# A minibinder on the basic helices of ribosomal protein bS20

The starting design was an 88-residue helical minibinder set against the small ribosomal subunit protein bS20.

Target sequence: MANHKSALKAARQSVLKRQRNRAARTRMRGQIKKLRQAVASGDNKLAVELLAPTISLLDRSAQSGTIHRNTAGRTKSRLTRHVNNMAAPTTSA

Starting design: SEEEIKKKIREIRERLMKLRNAPEEVIALAIVEAFAEVGLPPDYSSPKKKEIYDKAINYMLNVVEMGEDPEDTDLSIADTFEYVRENL

Predicted structure:
């Protein structure tokens, strides 16, 4: 009983504290969304232009503690691969 | 044992992803319960420990919000548990 009430209080407090970084998370997700949309629409020039700023924002987000550094690393790797596959698509993929 | 850990993480991922459209407080409660299941129940006995668990819950909420690839998501869950273990 006390552990359940304590768990609820802990979860609520963490969510409230997380709201202080909402603007940073929204900026990060918005930048990722722009890059994903450029990839999905086949706009290779835009995707290439957005890649470096998106990687830079993910790195800063990891350094500030907005996201875990390994989560940032996996996201950067996947986005880079998607962009590279646009520029030289192959049938093997 | 390694297989058991991977299965537990997969089960936690599946549970959390079913909740990804729920209010963040509901997801966060499920995250706290997942920490308890792996022997890392939140500990707010000091400001340092509170900060560790606040960050860990934040990382997990980001995983749920951003998670697309199941294997990457499982790795991110494992990373978050390790973050807590490293700082205890």
């Amino acid at each position: 009983m006390a552990n359940h009430k304590s768990a609820l209080k802990a979860a609520r407090q963490s969510v409230l504290k997380r709201q202080r970084n909402r603007a940073a998370r929204t900026r990060m997700r918005g930048q990722i969304k722009k890059l994903r949309q450029a990839v999905a629409s086949g706009d290779n020039k835009l995707a290439v232009e957005l890649l470096a700023p998106t990687i830079s924002l993910l790195d800063r987000s990891a350094q500030s503690g907005t996201i875990h550094r390994n989560t940032a690393g996996r996201t950067k790797s996947r986005l880079t691969r998607h962009v590279n596959n646009m520029a030289a698509p192959t049938t093997s993929a | 044992s390694e297989e058991e850990i991977k299965k537990k993480i997969r089960e936690i991922r599946e549970r959390l992803m079913k909740l990804r459209n729920a209010p963040e407080e509901v997801i966060a409660l499920a995250i706290v319960e997942a920490f308890a299941e792996v022997g890392l129940p939140p500990d707010y006995s000091s400001p340092k420990k509170k900060e560790i668990y606040d960050k860990a819950i934040n990382y997990m909420l980001n995983v749920v919000e951003m998670g697309e690839d199941p294997e990457d998501t499982d790795l991110s869950i494992a990373d978050t548990f390790e973050y807590v273990r490293e700082n205890l």

The binder's helix 2 lay along the target's N-terminal stretch. Helix 3 reached from the target's Ser14 and Arg18 to Arg29 and the loop around Ile67, while the following loop and helix 4 brought acidic side chains to the target's Arg36, Arg74 and Arg78. All structures and effects on binding described here were computed, not measured. Each candidate was compared with the working design, the best one up to that point.

## Helix 3 and its flanking contacts

The E24D/S76H candidate ranked far worse than the starting design. The binder's shorter Asp24 paired with target Arg25, giving up contacts with Val15, Arg18 and Gln19. His76 kept a hydrogen bond to target Arg74 but lost the one to Thr71. Either substitution could have been responsible.

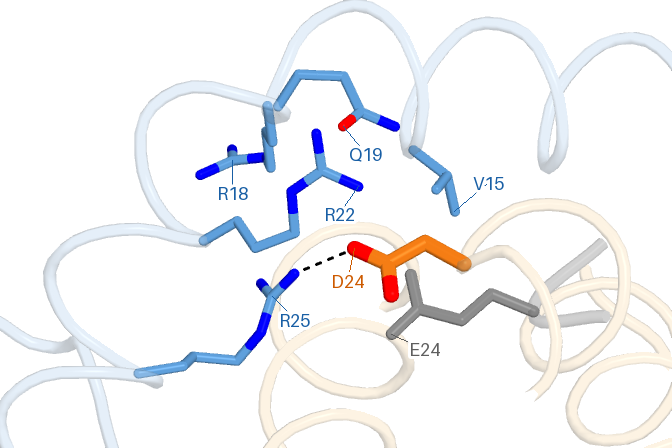
E24D near target Arg18, Gln19 and Arg25, with the old side chain gray, the new one orange and target residues blue. In every panel, a dashed line is a polar contact in that particular model; the text counts only contacts that most of the models share.

Y59W/G67S ranked about level. Like the tyrosine, the binder's Trp59 rested against target Ile67 and His68, and it added a hydrogen bond to the Gly65 backbone. Binder position 67 made no lasting contact before or after. Neither substitution was kept.

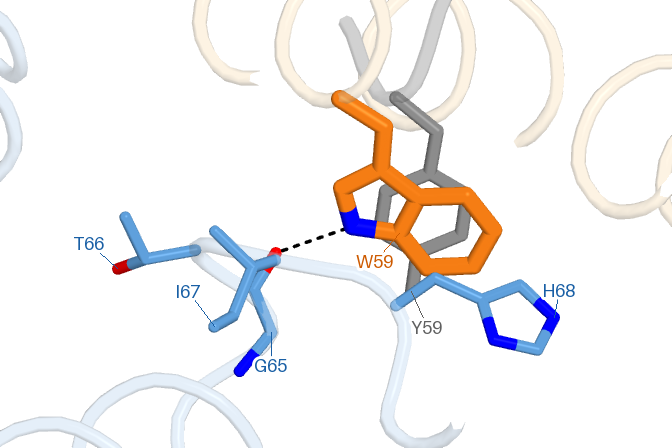
Y59W beside target Gly65, Ile67 and His68.

N62D/D79F was predicted to bind far worse. The binder's Asn62 had hydrogen-bonded to target Arg18 and the Thr66 backbone, and its Asp79 had engaged Asn70 and Arg74. The candidate could not be placed reliably, so what the new side chains did remained unknown.

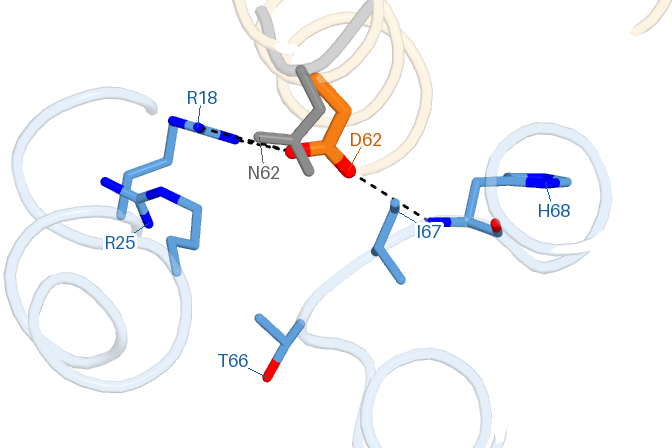
N62D with target Arg18, Arg25, Thr66 and Ile67.

L29I/E65R left the ranking essentially unchanged. The binder's Ile29 touched only Leu8 of the target, releasing His4 and Ala7, and Arg65 replaced salt bridges to target Arg18 and Arg29 with a positive charge beside Arg29. New contacts from binder Glu24 and Asn58 to target Arg25 may have compensated. The starting design stayed in place.

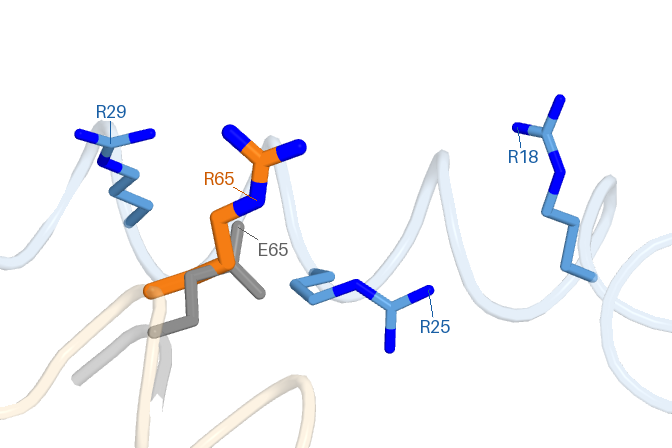
E65R among target Arg18, Arg25 and Arg29.

N62D/E68S underperformed heavily in silico. The binder's Asp62 formed salt bridges with target Arg18 and Arg25 but lost the hydrogen bond to the Thr66 backbone, as did binder Asn58. Aspartate, unlike asparagine, cannot donate to a backbone carbonyl. Ser68 also gave up the salt bridge to target Arg36, leaving the cause uncertain.

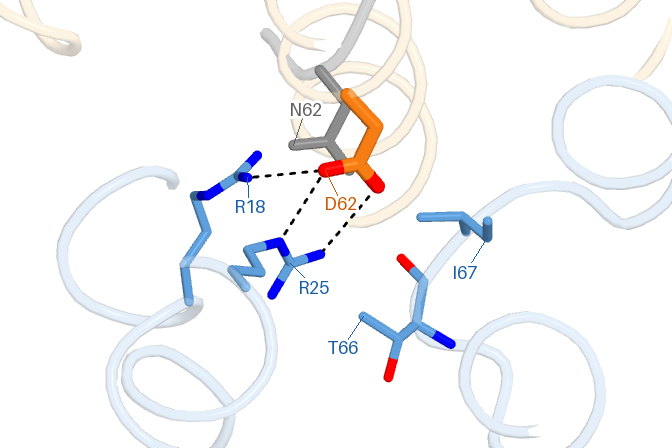
N62D beside target Arg18, Arg25, Thr66 and Ile67.

With L61T/D72I, predicted binding was again far worse. The binder's Thr61 stayed against target Arg18 and reached Ser14 and Val15, while Ile72 left Arg74 and Arg78 for Thr75. The whole binder shifted, possibly because an acidic anchor in helix 4 had gone.

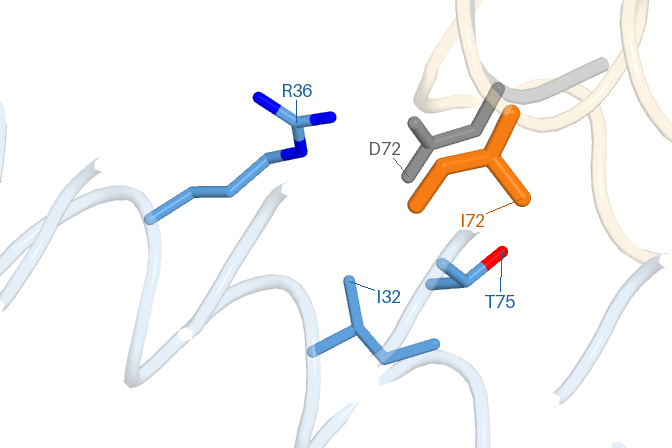
D72I near target Ile32, Arg36 and Thr75, with the old binder laid onto the new pose.

S46T/Y59W ranked better and became the working design. The binder's Trp59 again added a hydrogen bond to the target's Gly65 backbone, as an indole NH can, while position 46 remained without a stable contact. The pose shifted, and binder Glu24 moved from target Arg18 to Arg22 and Arg25. Since Y59W had brought no gain alongside G67S, the new hydrogen bond alone did not explain the improvement.

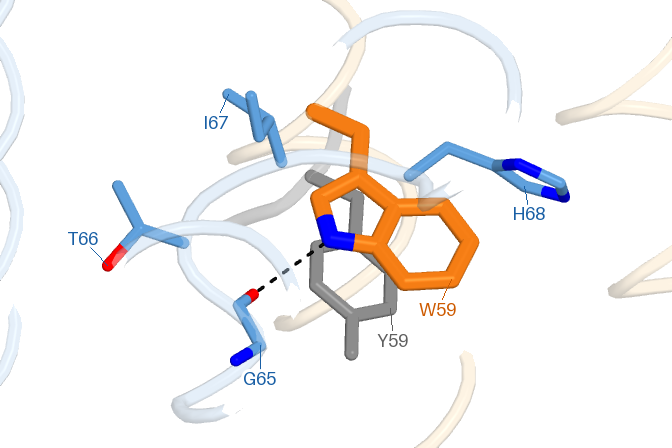
Y59W against the target loop from Gly65 to His68.

E24Q/N62D ranked far worse than this new working design. The binder's Gln24 exchanged salt bridges to target Arg22 and Arg25 for a hydrogen bond to Arg18. Asp62 left target Ile67 to pair with Arg18, and the pose moved. Every candidate carrying Asp62 had fared badly, suggesting that a charge was unwelcome beside Ile67, although the substitution was never tested alone.

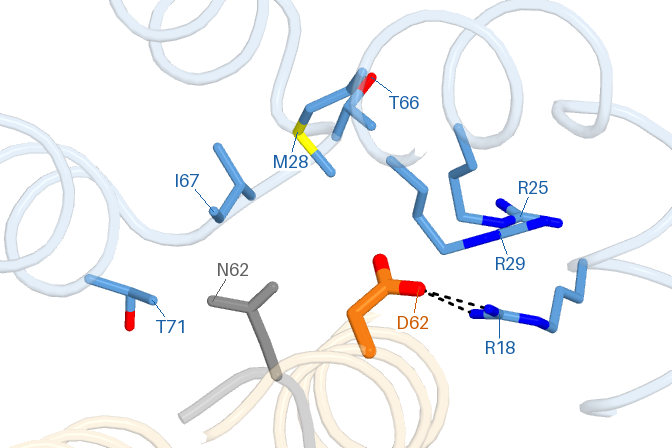
N62D with target Arg18, Arg25, Met28 and Ile67.

## Helix 4 and the nonpolar patch beside it

D72N/L75F was predicted to bind far worse. Both binder positions still lay against target Arg74, but neutral Asn72 could not keep the salt bridge to Arg78, and the binder shifted. Together with D72I, this pointed to a need for the acid, though the bulk of Phe75 may have contributed.

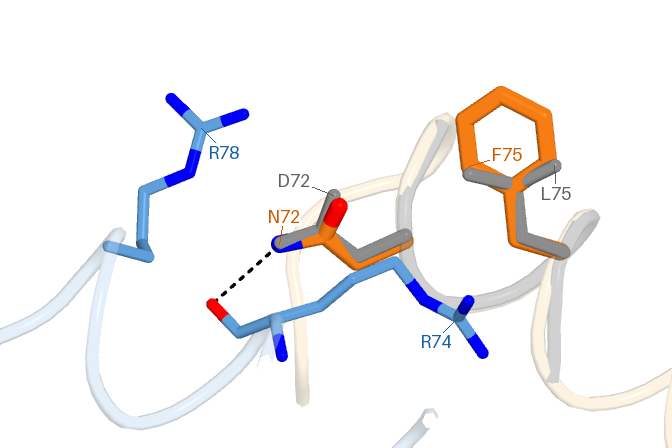
D72N/L75F beside target Arg74 and Arg78, with the old binder laid onto the new pose.

K50R/N62V outperformed the working design in silico, and both substitutions were carried forward. The binder's Arg50 only grazed target Ser14, where the lysine had made no lasting contact. Whereas Asn62 had by now touched only target Ile67, Val62 nestled against Arg25, Met28 and Ile67. A nonpolar side chain plausibly suited this patch of hydrophobic residues and arginine methylenes, making it the likelier source of the gain.

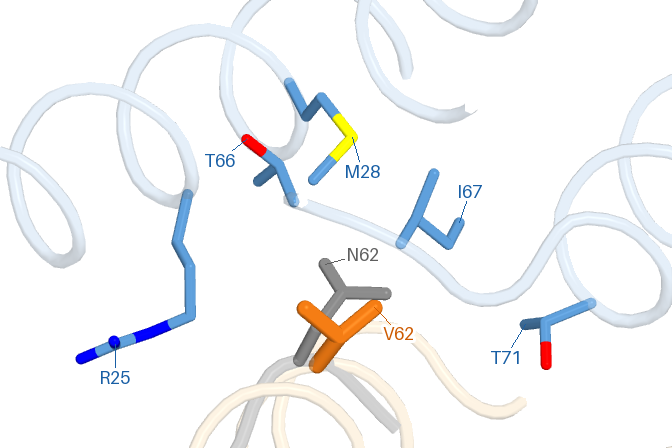
N62V among target Arg25, Met28 and Ile67.

A28E/M66I was predicted to bind better and became the working design in turn. The binder's Ala28 had no longer been in steady contact, whereas Glu28 reached target Arg18 with a salt bridge. Ile66 gave up target Met28 but stayed against Arg29 and Ile32, with its backbone still hydrogen-bonded to Arg36. Binder Glu68 also gained a hydrogen bond to target His82. The new charge pair was a plausible benefit, but the two substitutions were not separated.

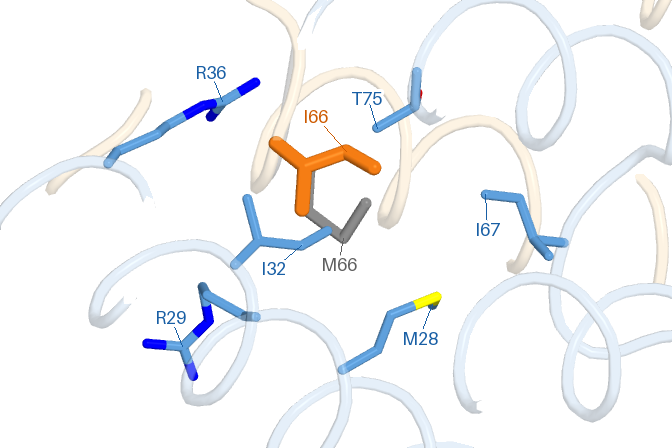
M66I near target Met28, Arg29, Ile32 and Arg36.

E68D/S76A ranked about the same and was not adopted. The binder's Asp68 preserved the salt bridge to target Arg36 without reaching His82. Ala76 still touched target Thr71 but lacked the serine's hydrogen bonds to Thr71 and Arg74, which therefore appeared dispensable.

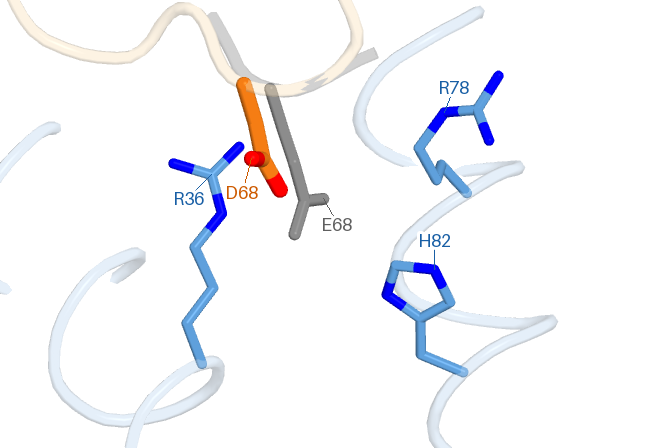
E68D with target Arg36, Arg78 and His82.

N58V/V62R ranked far worse. The binder's Val58 could not reproduce the asparagine's hydrogen bonds to target Arg25 and the Thr66 backbone. Arg62 occupied the same patch as valine but brought a positive charge close to target Arg25. The pose shifted and binder Glu65 lost its salt bridges, consistent with repulsion, lost hydrogen bonding or both.

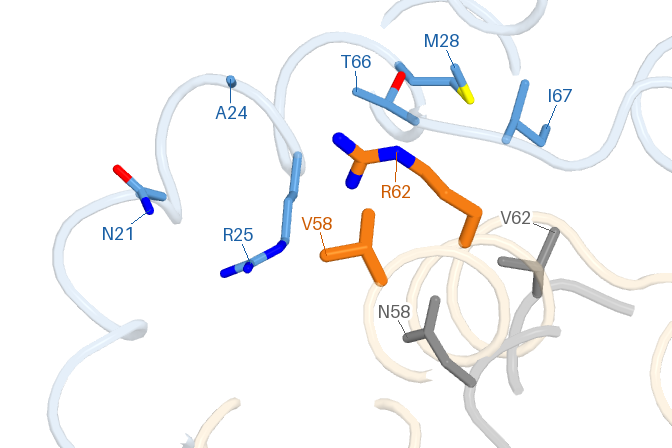
N58V/V62R beside target Asn21, Arg25, Met28, Thr66 and Ile67.

E24Y/I66Y underperformed by a wide margin in silico. The binder's Tyr24 lost the salt bridges to target Arg22 and Arg25, instead leaning on Arg22 and hydrogen-bonding to Arg29. Tyr66 added contacts with target Met28 and the backbone of Arg25 and Arg29, but binder Val62 and Glu65 lost packing nearby. The large ring may have crowded its neighbors.

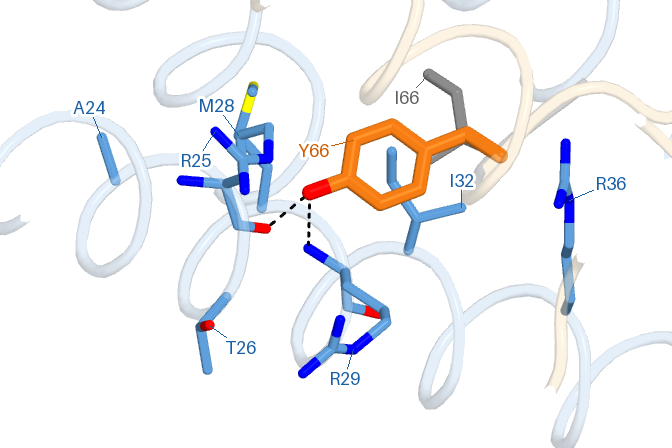
I66Y against target Arg25, Met28, Arg29 and Ile32.

## Contacts around the target's loop and Arg74

L61F/S76P was predicted to bind worse. The binder's Phe61 lay on target Arg25 as leucine had, and Pro76 kept only the packing against Thr71. Alanine had been tolerated without the hydrogen bonds, so distortion of helix 4 by proline was a likelier explanation than their loss. Binder Asp69 and Asp72 also lost packing, though Phe61 could not be excluded as a cause.

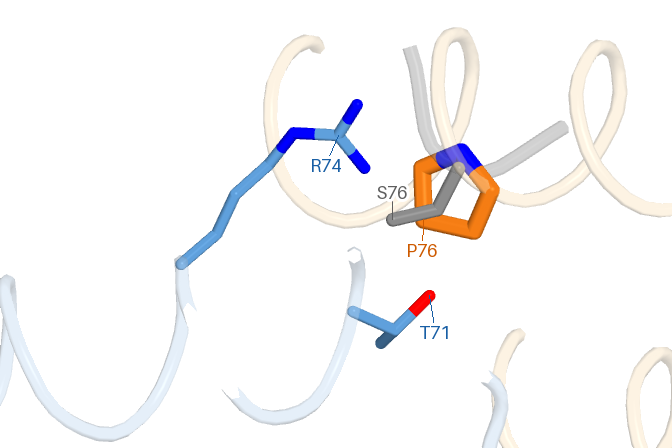
S76P beside target Thr71 and Arg74.

V62L/D79E made no appreciable difference to the ranking, and the working design stood. The binder's Leu62 covered the same target residues as valine, while Glu79 kept the aspartate's contacts with target His68, Asn70 and Arg74. Both sites apparently accepted a longer side chain of similar chemistry.

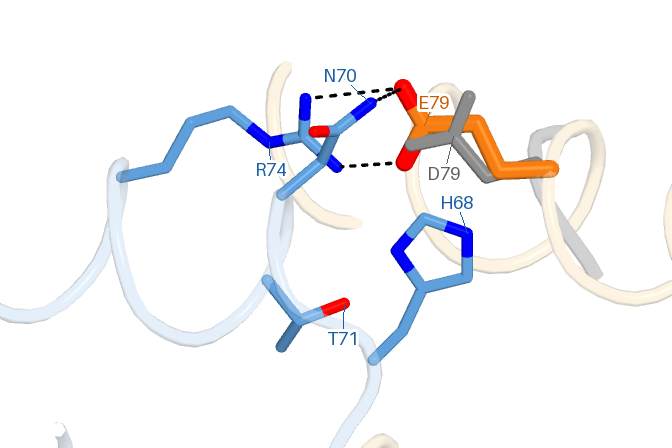
D79E with target His68, Asn70 and Arg74.

D69W/S76E ranked worse. The binder's Trp69 lay against target Arg78 and His82 but sacrificed the salt bridge to Arg78. Glu76 touched target Thr71 and Arg74 without forming a salt bridge or retaining the serine's hydrogen bonds. The added bulk seemingly did not repay the lost charge pair.

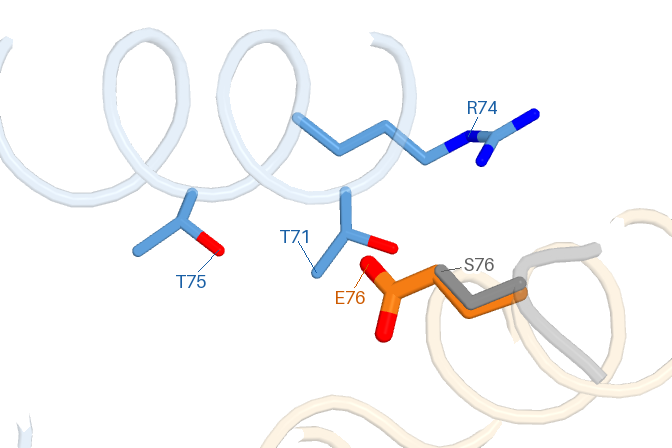
S76E near target Thr71, Arg74 and Thr75.

Predicted binding held steady with K55Q/W59Y, which was not kept. The binder's Tyr59 still lay on target Ile67 and His68 but lost the hydrogen bond to the Gly65 backbone. Gln55 supplied one where the lysine had merely brushed Gly65.

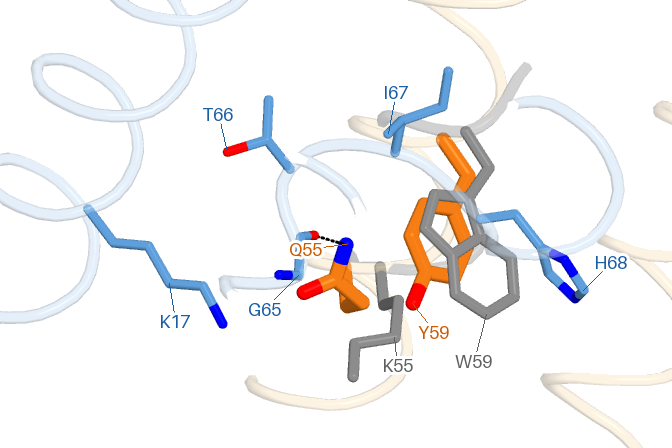
K55Q/W59Y beside target Gly65, Ile67 and His68.

E24Q/W59M likewise ranked about level and was set aside. The binder's Gln24 traded its salt bridges for a hydrogen bond to target Arg25, and Met59 covered Ile67 and His68 without bonding to Gly65. Neither the charge at 24 nor the ring at 59 seemed essential here, which further implicated Asp62 in the result for E24Q/N62D.

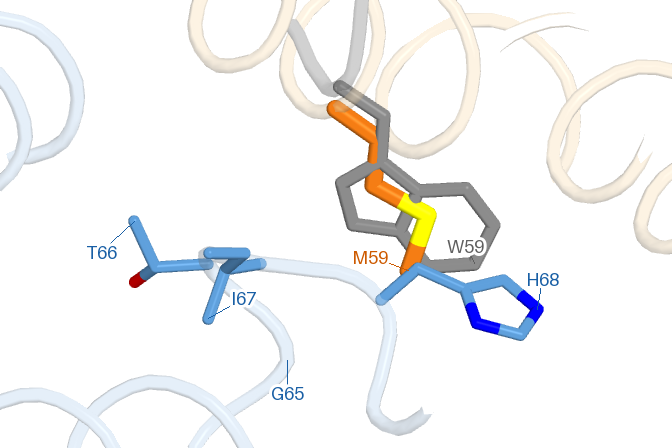
W59M against the target loop from Gly65 to His68.

## What the target asked of a binder

The best design carried A28E/S46T/K50R/Y59W/N62V/M66I. It ranked far better than the start, and its interface was predicted with confidence.

Final design: SEEEIKKKIREIRERLMKLRNAPEEVIELAIVEAFAEVGLPPDYSTPKKREIYDKAINWMLVVVEIGEDPEDTDLSIADTFEYVRENL

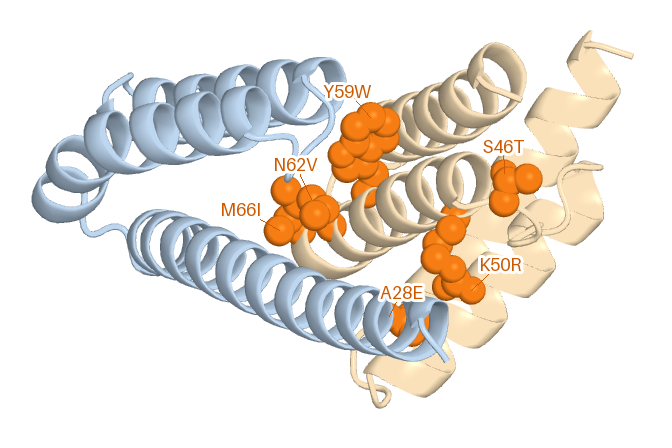
The final complex, with the target pale blue, the binder pale orange and side chains differing from the start as orange spheres.

The predictions favored a nonpolar center surrounded by acids. Binder position 62 suited valine or leucine against target Arg25, Met28 and Ile67, with Ile66 alongside on Arg29 and Ile32. Position 59 accepted tryptophan, tyrosine or methionine over target Ile67 and His68, and Asn58 hydrogen-bonded to target Arg25 and the Thr66 backbone.

Around this center, the favored binder set Glu28 against target Arg18, an acid at 68 against Arg36, Asp69 and Asp72 against Arg78, and an acid at 79 against Arg74. Binder Glu24 and Glu65 also paired with arginines, although each could be replaced in some setting without a predicted loss. Position 76 did best with small serine or alanine.

With the caution that substitutions always came in pairs, the predictions argued against either charge at binder position 62, removing the acids facing target Arg78, tyrosine at 66, and proline or a larger side chain at 76. Even on this arginine-rich surface, an acid appeared to help only where it could find a partner without intruding on the nonpolar patch.